The target is a STAS/SEC14 domain-containing protein from an unclassified Syntrophorhabdus, and the sequence used may be just one domain of it. The site in question spans a set of β-strands with their adjoining loops and flanking helices.

Target sequence: MAFHISTVKAEGFITIIISGNMTKKDAQAIFQEIIEEVRRSKPDRVLVDLRNSKGRPGIASTYMMVRDYPINTPRVKTAIVDLEENKEFTLFYESVAVNWGYPTRCFDSIDEAEKWLRSGTTP

The binder is a nanobody of 122 residues, whose three variable loops are CDR1, CDR2 and CDR3. Numbering runs sequentially along each chain and follows no antibody scheme.

Starting sequence: QVQLQESGGGLVQAGGSLRLSCAASGTDLSNYVMGWYRQAPGKERELVAGISNGVPYRYADSVKGRFTISRDNAKNTVYLQMNSLKPEDTAVYYCAVTRWRYAGSRDNDEYWGQGTQVTVSS

This is the structural model for those sequences.
């Protein structure tokens, strides 16, 4: 098995923590699992922590993955936390995701991610 | 069967320190993401601190700089070091673990300790 997921629920948002391999087809599977968890739990905000995983998809794979998200994929405010060494992936993913209408930002600091995630209007 | 046993709670004066421990049996904690939660009377349970593969993934804003979560996989134990305690920290503290799951599983198995009372007097 190439990757594992743990979901921790807290007041106001969920944290999805990923470990294992996150290359090409595994990255697609991971993001599909995240989408399904969001559909199931219907959180207001999501934090995705990638710091326990290794490998990242390349630029073409990342673009196609976001382009090919199901049309009914939820538009939930999402913070992604990763290591500085993976900034090529996170900067590109953020740009593509935002261009497709997903309210997503990437961070190398969990504290800054939480600040951003909690900012703005609570319903 | 997985069992979690908290210890280290009690009564302490404001400004003091306590160290909570959560010892696990029936499983290897390396299979879990771990957290400390607290619930004050009349309030909802909140995540105080969480730790994954040795990396803390969250501290509540109210405890940052004062509380430290850590784990010792060899002792199958997770800790919460609480410094500079305030009366507002008075609560029942729970240890909880959530299993790492494979893709395709929809449920996160989770287990909770019984809780340990922390009371901070002014």

Nothing here is measured in a laboratory: the structures are predicted, and each effect is judged by how a model scores the interface. Every round edits the best design so far, called the incumbent, and is compared with it.

## Round 1: V55I

V55I adds a methylene group in CDR2. The starting design has no reliable pose, so the valine has no assignable contacts. The variant scores above it and becomes the incumbent. I55 rests against the target's R51, probably because the longer side chain can reach the arginine's nonpolar stem.

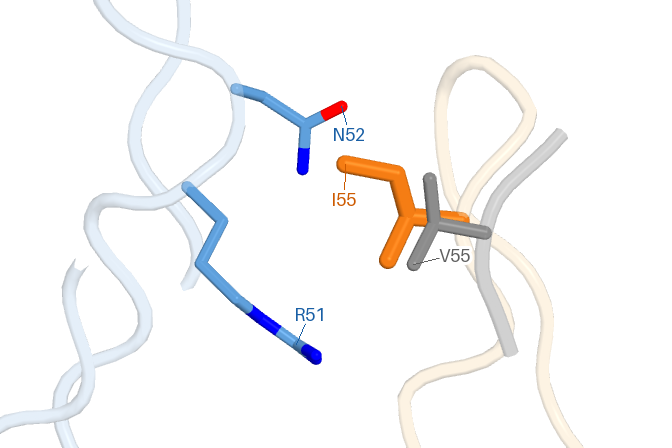
V55I beside target R51 and N52, with the old side chain gray, the new one orange and target residues blue. Here and below, any dashes link polar atoms that lie close in one sampled model; the text counts only contacts that most of the models share.

## Round 2: Y102T

Y102T shrinks a CDR3 residue that lies against the target's M1 and H4. The modelled interaction gets stronger, and the edit is kept. T102 only grazes target F3 and H4, so new contact does not explain the gain. A smaller residue may let the loop settle more easily.

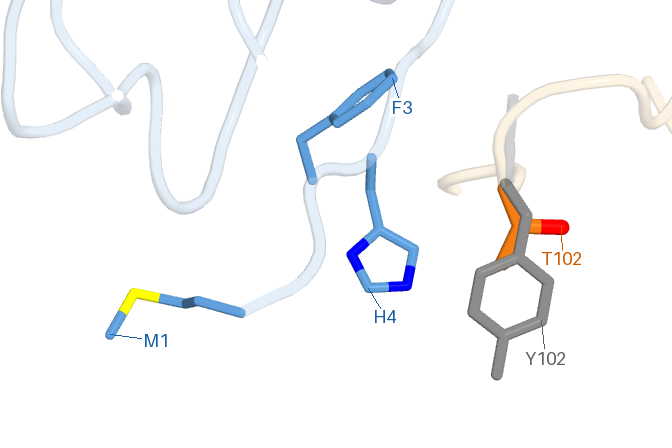
Y102T with target M1, F3 and H4.

## Round 3: T98I

T98I replaces a CDR3 threonine that brushes the target's S6 and T7. The score is essentially unchanged, and the incumbent stays. I98 does pack against target V8, but an added hydrophobic contact is not automatically a benefit.

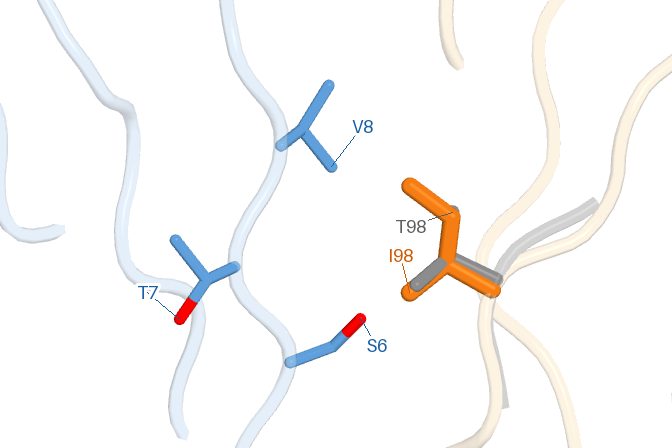
T98I with target S6, T7 and V8.

## Round 4: M34S, S52A and R58Y

M34S alters a CDR1 residue with no lasting target contact. In CDR2, S52A removes a hydrogen bond to the target's N52, and R58Y replaces an arginine that lies on target F13, near the like-charged R118.

The variant scores far above the incumbent, and all three edits carry forward. S34 makes no steady contact either, A52 sits against target I17, and Y58 covers target A10 and F13. Better nonpolar packing and relief of charge repulsion are plausible causes, though this round cannot divide the credit.

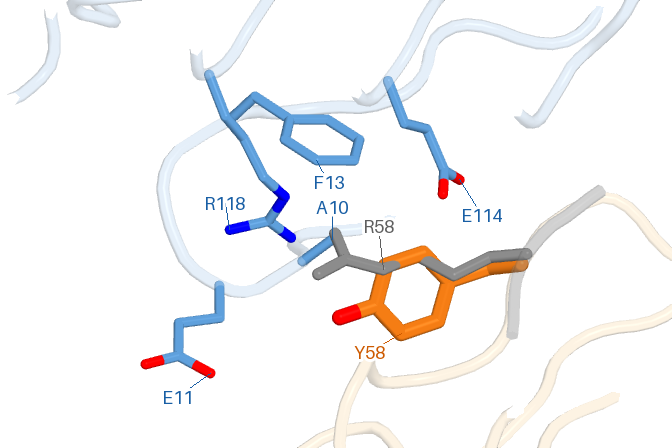
R58Y with target A10, E11, F13, E114 and R118.

## Round 5: N31D, W100L and T102L

N31D changes a CDR1 residue with no stable contact. In CDR3, W100L replaces a tryptophan spread across the target's H4, I5, S6, I17, I18 and S19, while T102L enlarges the threonine grazing target F3 and H4.

The modelled interaction gets weaker, and the edits are dropped. D31 remains uninvolved, L102 meets target H4, and the binder's A103 gains a backbone hydrogen bond with target F3. L100, however, reaches only target S6. Losing the broad indole surface is the likeliest cost, although it is not tested alone.

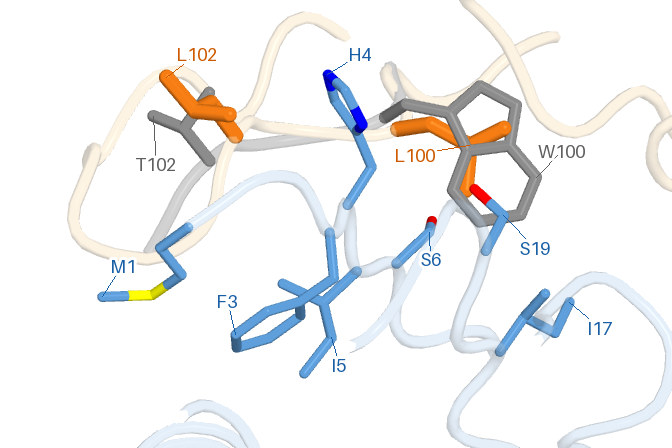
W100L and T102L with target M1, F3, H4, I5, S6, I17 and S19.

## Round 6: N53G, Y58F and T98I

N53G removes a CDR2 side chain lightly touching the target's S19 and N52. Y58F takes the hydroxyl from the ring on target A10 and F13, and T98I returns beside target S6 and T7.

This combination scores far below the incumbent and yields no trustworthy pose. Since T98I was neutral in an earlier design, suspicion falls on glycine's flexibility or the missing hydroxyl, but neither is isolated.

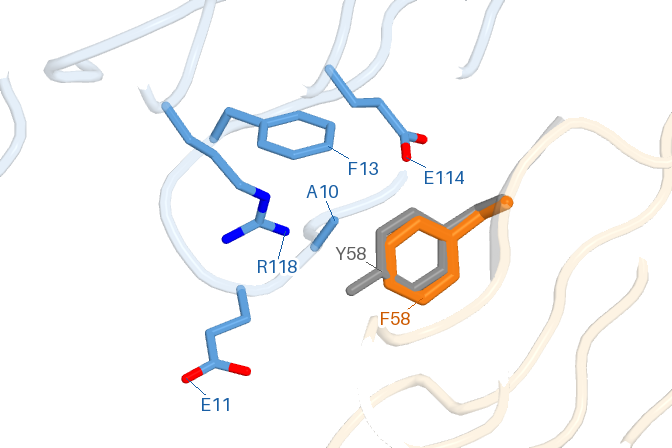
Y58F laid onto the incumbent's pose, with target A10, E11, F13, E114 and R118.

## Round 7: N53R, Y57I and R106P

N53R puts a long cation at the position skimming the target's S19 and N52. Y57I replaces a CDR2 ring lying on target V8 and I17, and R106P alters a CDR3 residue currently without a steady partner.

The modelled interaction gets much weaker, and the model cannot place the binder confidently. Lost aromatic packing, crowding by arginine or a backbone constrained by proline could each be responsible.

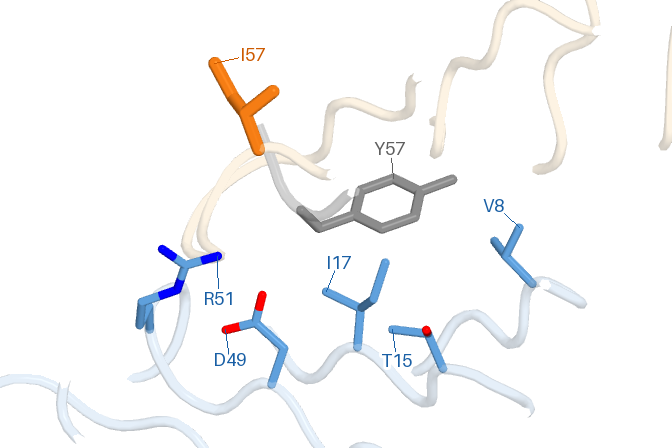
Y57I laid onto the incumbent's pose, with target V8, T15, I17, D49 and R51.

## Round 8: R101G

R101G strips the side chain from a CDR3 arginine that forms salt bridges with the target's E33 and E37. This residue also packs against target I5 and hydrogen-bonds to it, backbone to backbone.

The single edit scores far below the incumbent, leaving no dependable pose. R101 appears to be an anchor: glycine gives up both charge pairing and packing, and may loosen the backbone bond too.

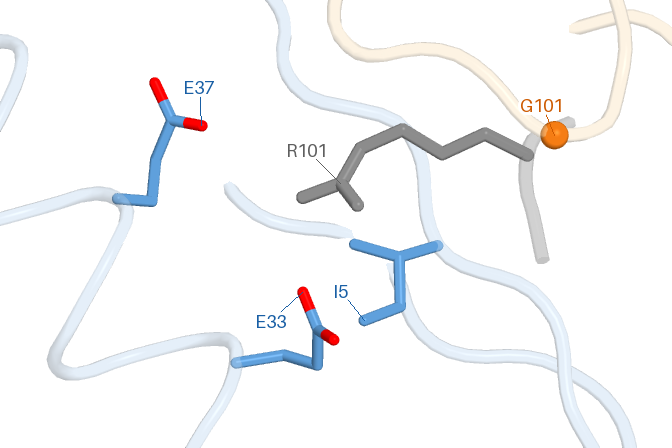
R101G laid onto the incumbent's pose, with target I5, E33 and E37.

## Round 9: Y58R

Y58R restores the original arginine in place of the tyrosine on the target's A10 and F13. The variant scores below the incumbent and is set aside.

R58 turns to target I110 and E114, forming a salt bridge with the latter but also approaching the positive R118. The binder's Y57 and T98 gain hydrogen bonds, while its L47, A52 and I55 lose their packing. The ring seems to seat the binder better, so R58Y probably supplied part of the gain in round 4.

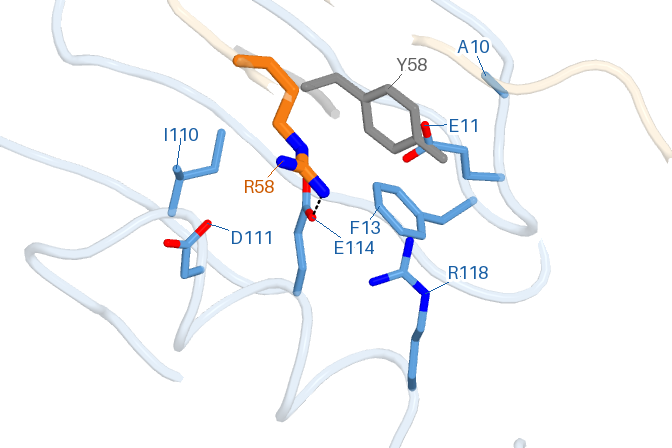
Y58R with target A10, E11, F13, I110, D111, E114 and R118.

## Round 10: G54E

G54E adds an acidic side chain at a CDR2 position with no persistent target contact. The modelled interaction gets stronger, making this the new incumbent. E54 has no steady partner either, but its neighbour N53 now hydrogen-bonds to the target's N52. The effect looks indirect, perhaps through a less flexible loop.

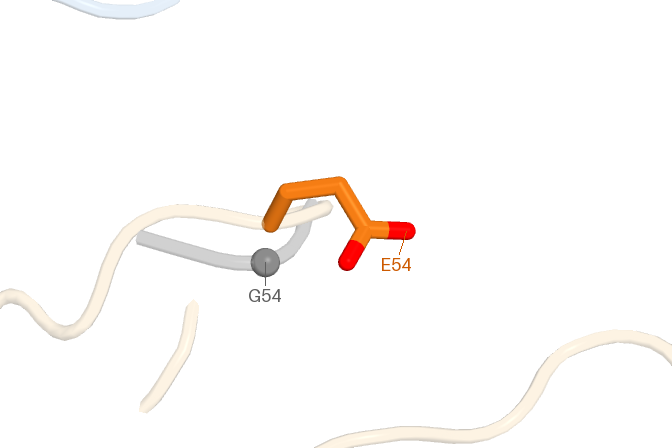
G54E, with no target residue close enough to be drawn.

## Round 11: I55Y

I55Y swaps the isoleucine against the target's R51 for an aromatic ring. It scores below the incumbent, so isoleucine stays. Y55 reaches both R51 and L83 on the target, and the binder's N53 packs against target N52. Yet the binder's R99 loses a backbone hydrogen bond to target S6, suggesting that the extra bulk disturbs the fit elsewhere.

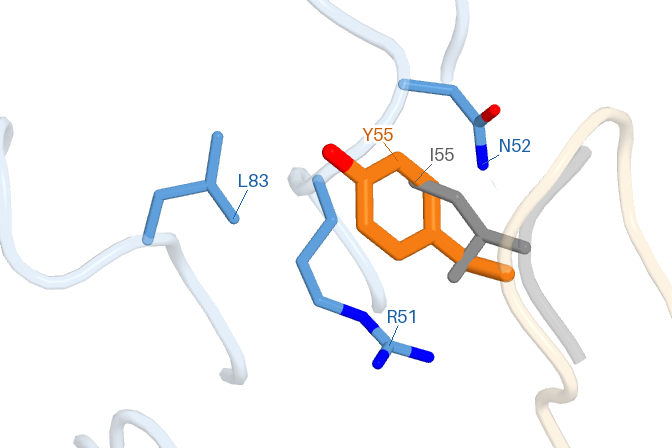
I55Y with target R51, N52 and L83.

## Round 12: R106G

R106G removes a CDR3 arginine that, in the present incumbent, forms a salt bridge with the target's E36. The variant scores about level and is not adopted. G106 makes no lasting contact, so the bridge appears dispensable, as charge pairs at the rim of an interface often are.

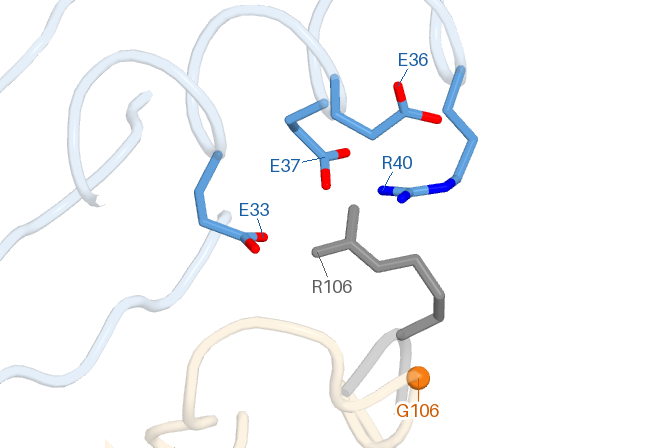
R106G with target E33, E36, E37 and R40.

## Round 13: A52N, R101V and R106Y

A52N enlarges the alanine on the target's I17. R101V replaces the arginine that holds target I5, E33 and E37 near the like-charged R40, and R106Y replaces the partner of target E36.

The modelled interaction gets far weaker, and no convincing pose emerges. Losing R101 could be enough, given round 8, though a larger, polar residue against target I17 may add to the cost.

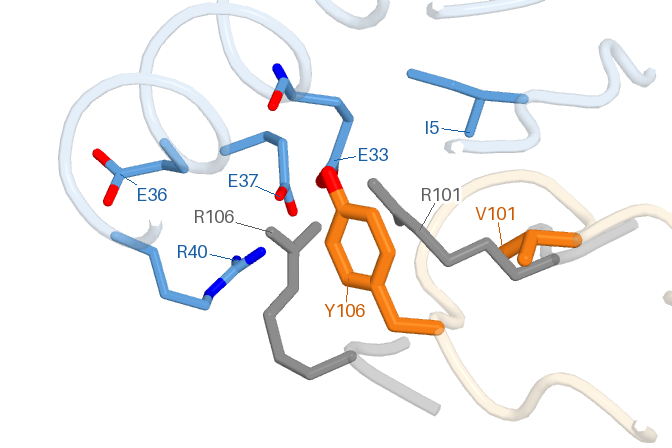
R101V and R106Y with target I5, E33, E36, E37 and R40.

## Round 14: A52Q

A52Q changes only the CDR2 alanine resting on the target's I17. It scores far below the incumbent, with no reliable placement of the binder. The likely reading is a tight, nonpolar space that accepts a methyl group but not a long amide side chain.

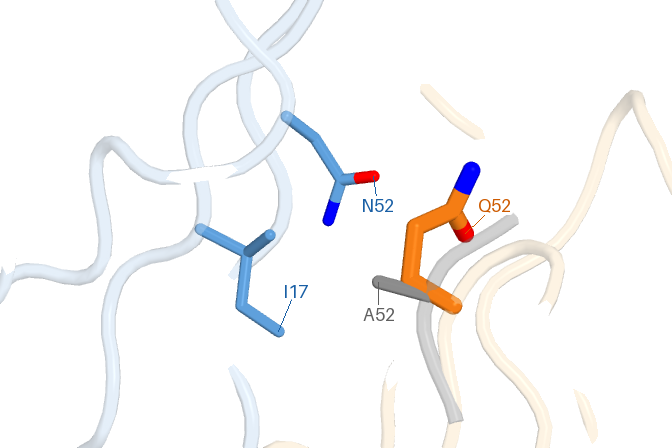
A52Q with target I17 and N52.

## Round 15: I55V

I55V returns the residue against the target's R51 to valine. The modelled interaction gets weaker, and the incumbent stands. V55 contacts target N52 and no longer R51. With rounds 1 and 11, this suggests a size optimum, with valine too short and tyrosine too bulky.

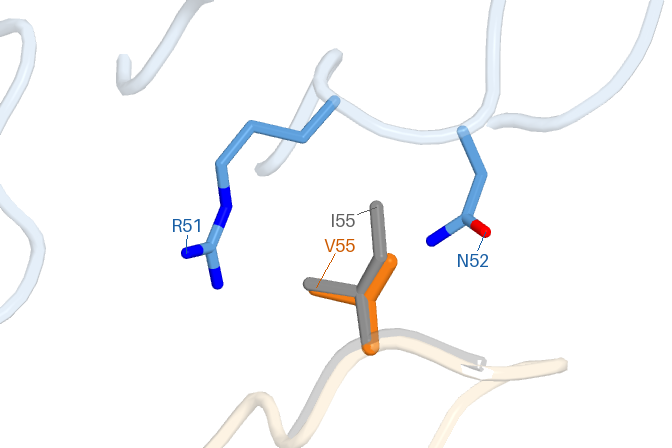
I55V with target R51 and N52.

## Round 16: N53H, R101H and R106I

N53H replaces the hydrogen-bond partner of the target's N52. R101H alters the arginine engaging target I5, E33 and E37, and R106I the one paired with target E36.

The result scores far below the incumbent. H53 bonds to target S19 and packs against N52, while I106 just brushes target R40. H101 keeps its hold on target I5 but forms neither salt bridge. The binder also loses the R99 bond to target S6 and the W100 contact with target I18. Histidine, shorter and mostly uncharged, probably cannot replace R101, although the other edits may contribute.

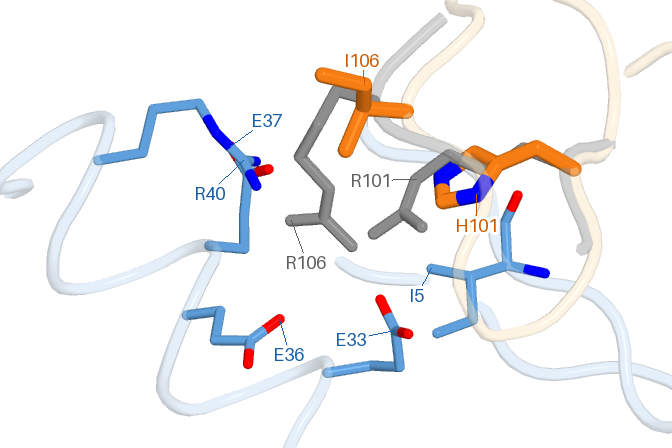
R101H and R106I with target I5, E33, E36, E37 and R40.

## Round 17: Y58R, R101N and N108S

Y58R again replaces the ring on the target's A10 and F13. R101N shortens the residue bridging to target E33 and E37, and N108S trims a CDR3 residue that skims target T7.

The modelled interaction gets much weaker. R58 touches target F13 and pairs with E114, close to R118, while S108 has no steady contact. N101 retains only the backbone bond to target I5. The drop exceeds that of Y58R alone in an earlier design, consistent with a need for arginine's side chain at 101.

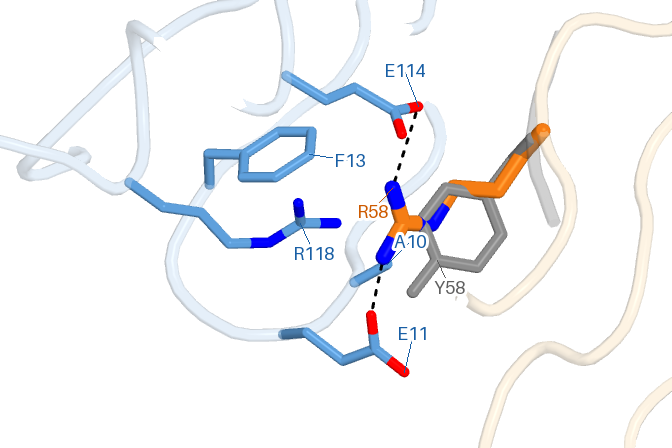
Y58R with target A10, E11, F13, E114 and R118.

## Round 18: Y58P, A103I and G104S

Y58P puts proline where tyrosine covers the target's A10 and F13. In CDR3, A103I enlarges a residue against target F3 and E33, and G104S replaces a glycine whose backbone bonds to target E33.

The variant scores far below the incumbent. P58 shifts to target I110 and E114, I103 adds target A29, and S104 loses the hydrogen bond. The binder's T98 and R101 gain contacts, but its W100 leaves target I18 and its E44 nears the like-charged target E11. The missing ring and a crowded CDR3 are both plausible causes.

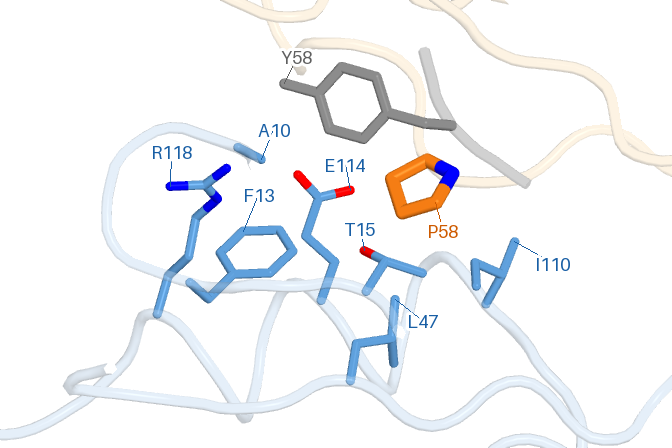
Y58P with target A10, F13, T15, I110, E114 and R118, and the nearby L47.

## What this target asks of a binder

The best design is the incumbent from round 10, carrying M34S, S52A, G54E, V55I, R58Y and Y102T. It scores far above the start, and its predicted interface is confident.

Final sequence: QVQLQESGGGLVQAGGSLRLSCAASGTDLSNYVSGWYRQAPGKERELVAGIANEIPYYYADSVKGRFTISRDNAKNTVYLQMNSLKPEDTAVYYCAVTRWRTAGSRDNDEYWGQGTQVTVSS

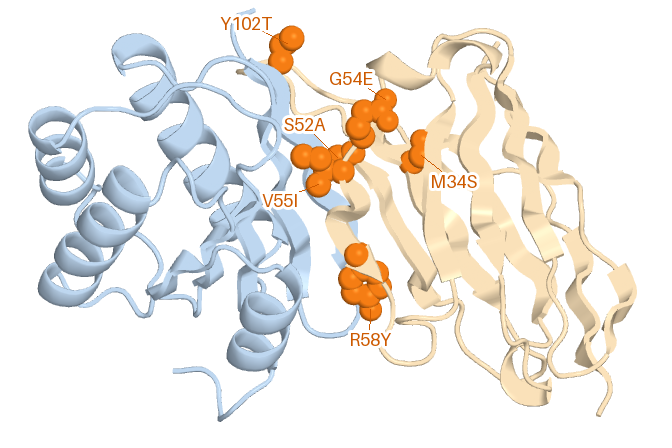
The final complex, with the target pale blue, the binder pale orange and side chains that differ from the start as orange spheres.

In CDR3, the predictions favor arginine at 101, which pairs with the target's I5 backbone and reaches the acidic E33 and E37. Every variant lacking it scores far lower. They also favor a compact threonine over tyrosine at 102. The broad W100 on the target's strands and the small A103 and G104 by target E33 look worth keeping, though they change only alongside other edits. Positions 98 and 106 appear more tolerant.

In CDR2, the predictions favor well-fitted nonpolar surfaces: alanine at 52 against target I17, isoleucine at 55 against target R51, and tyrosine at 58 over target A10 and F13. Y57 on target V8 and I17 and N53 bonded to target N52 complete this patch, neither tested alone, while glutamate at 54 seems to help indirectly.

The predictions argue against a large polar residue at 52, valine or tyrosine at 55, arginine at 58 near the target's R118, and giving up the long, positive side chain at 101.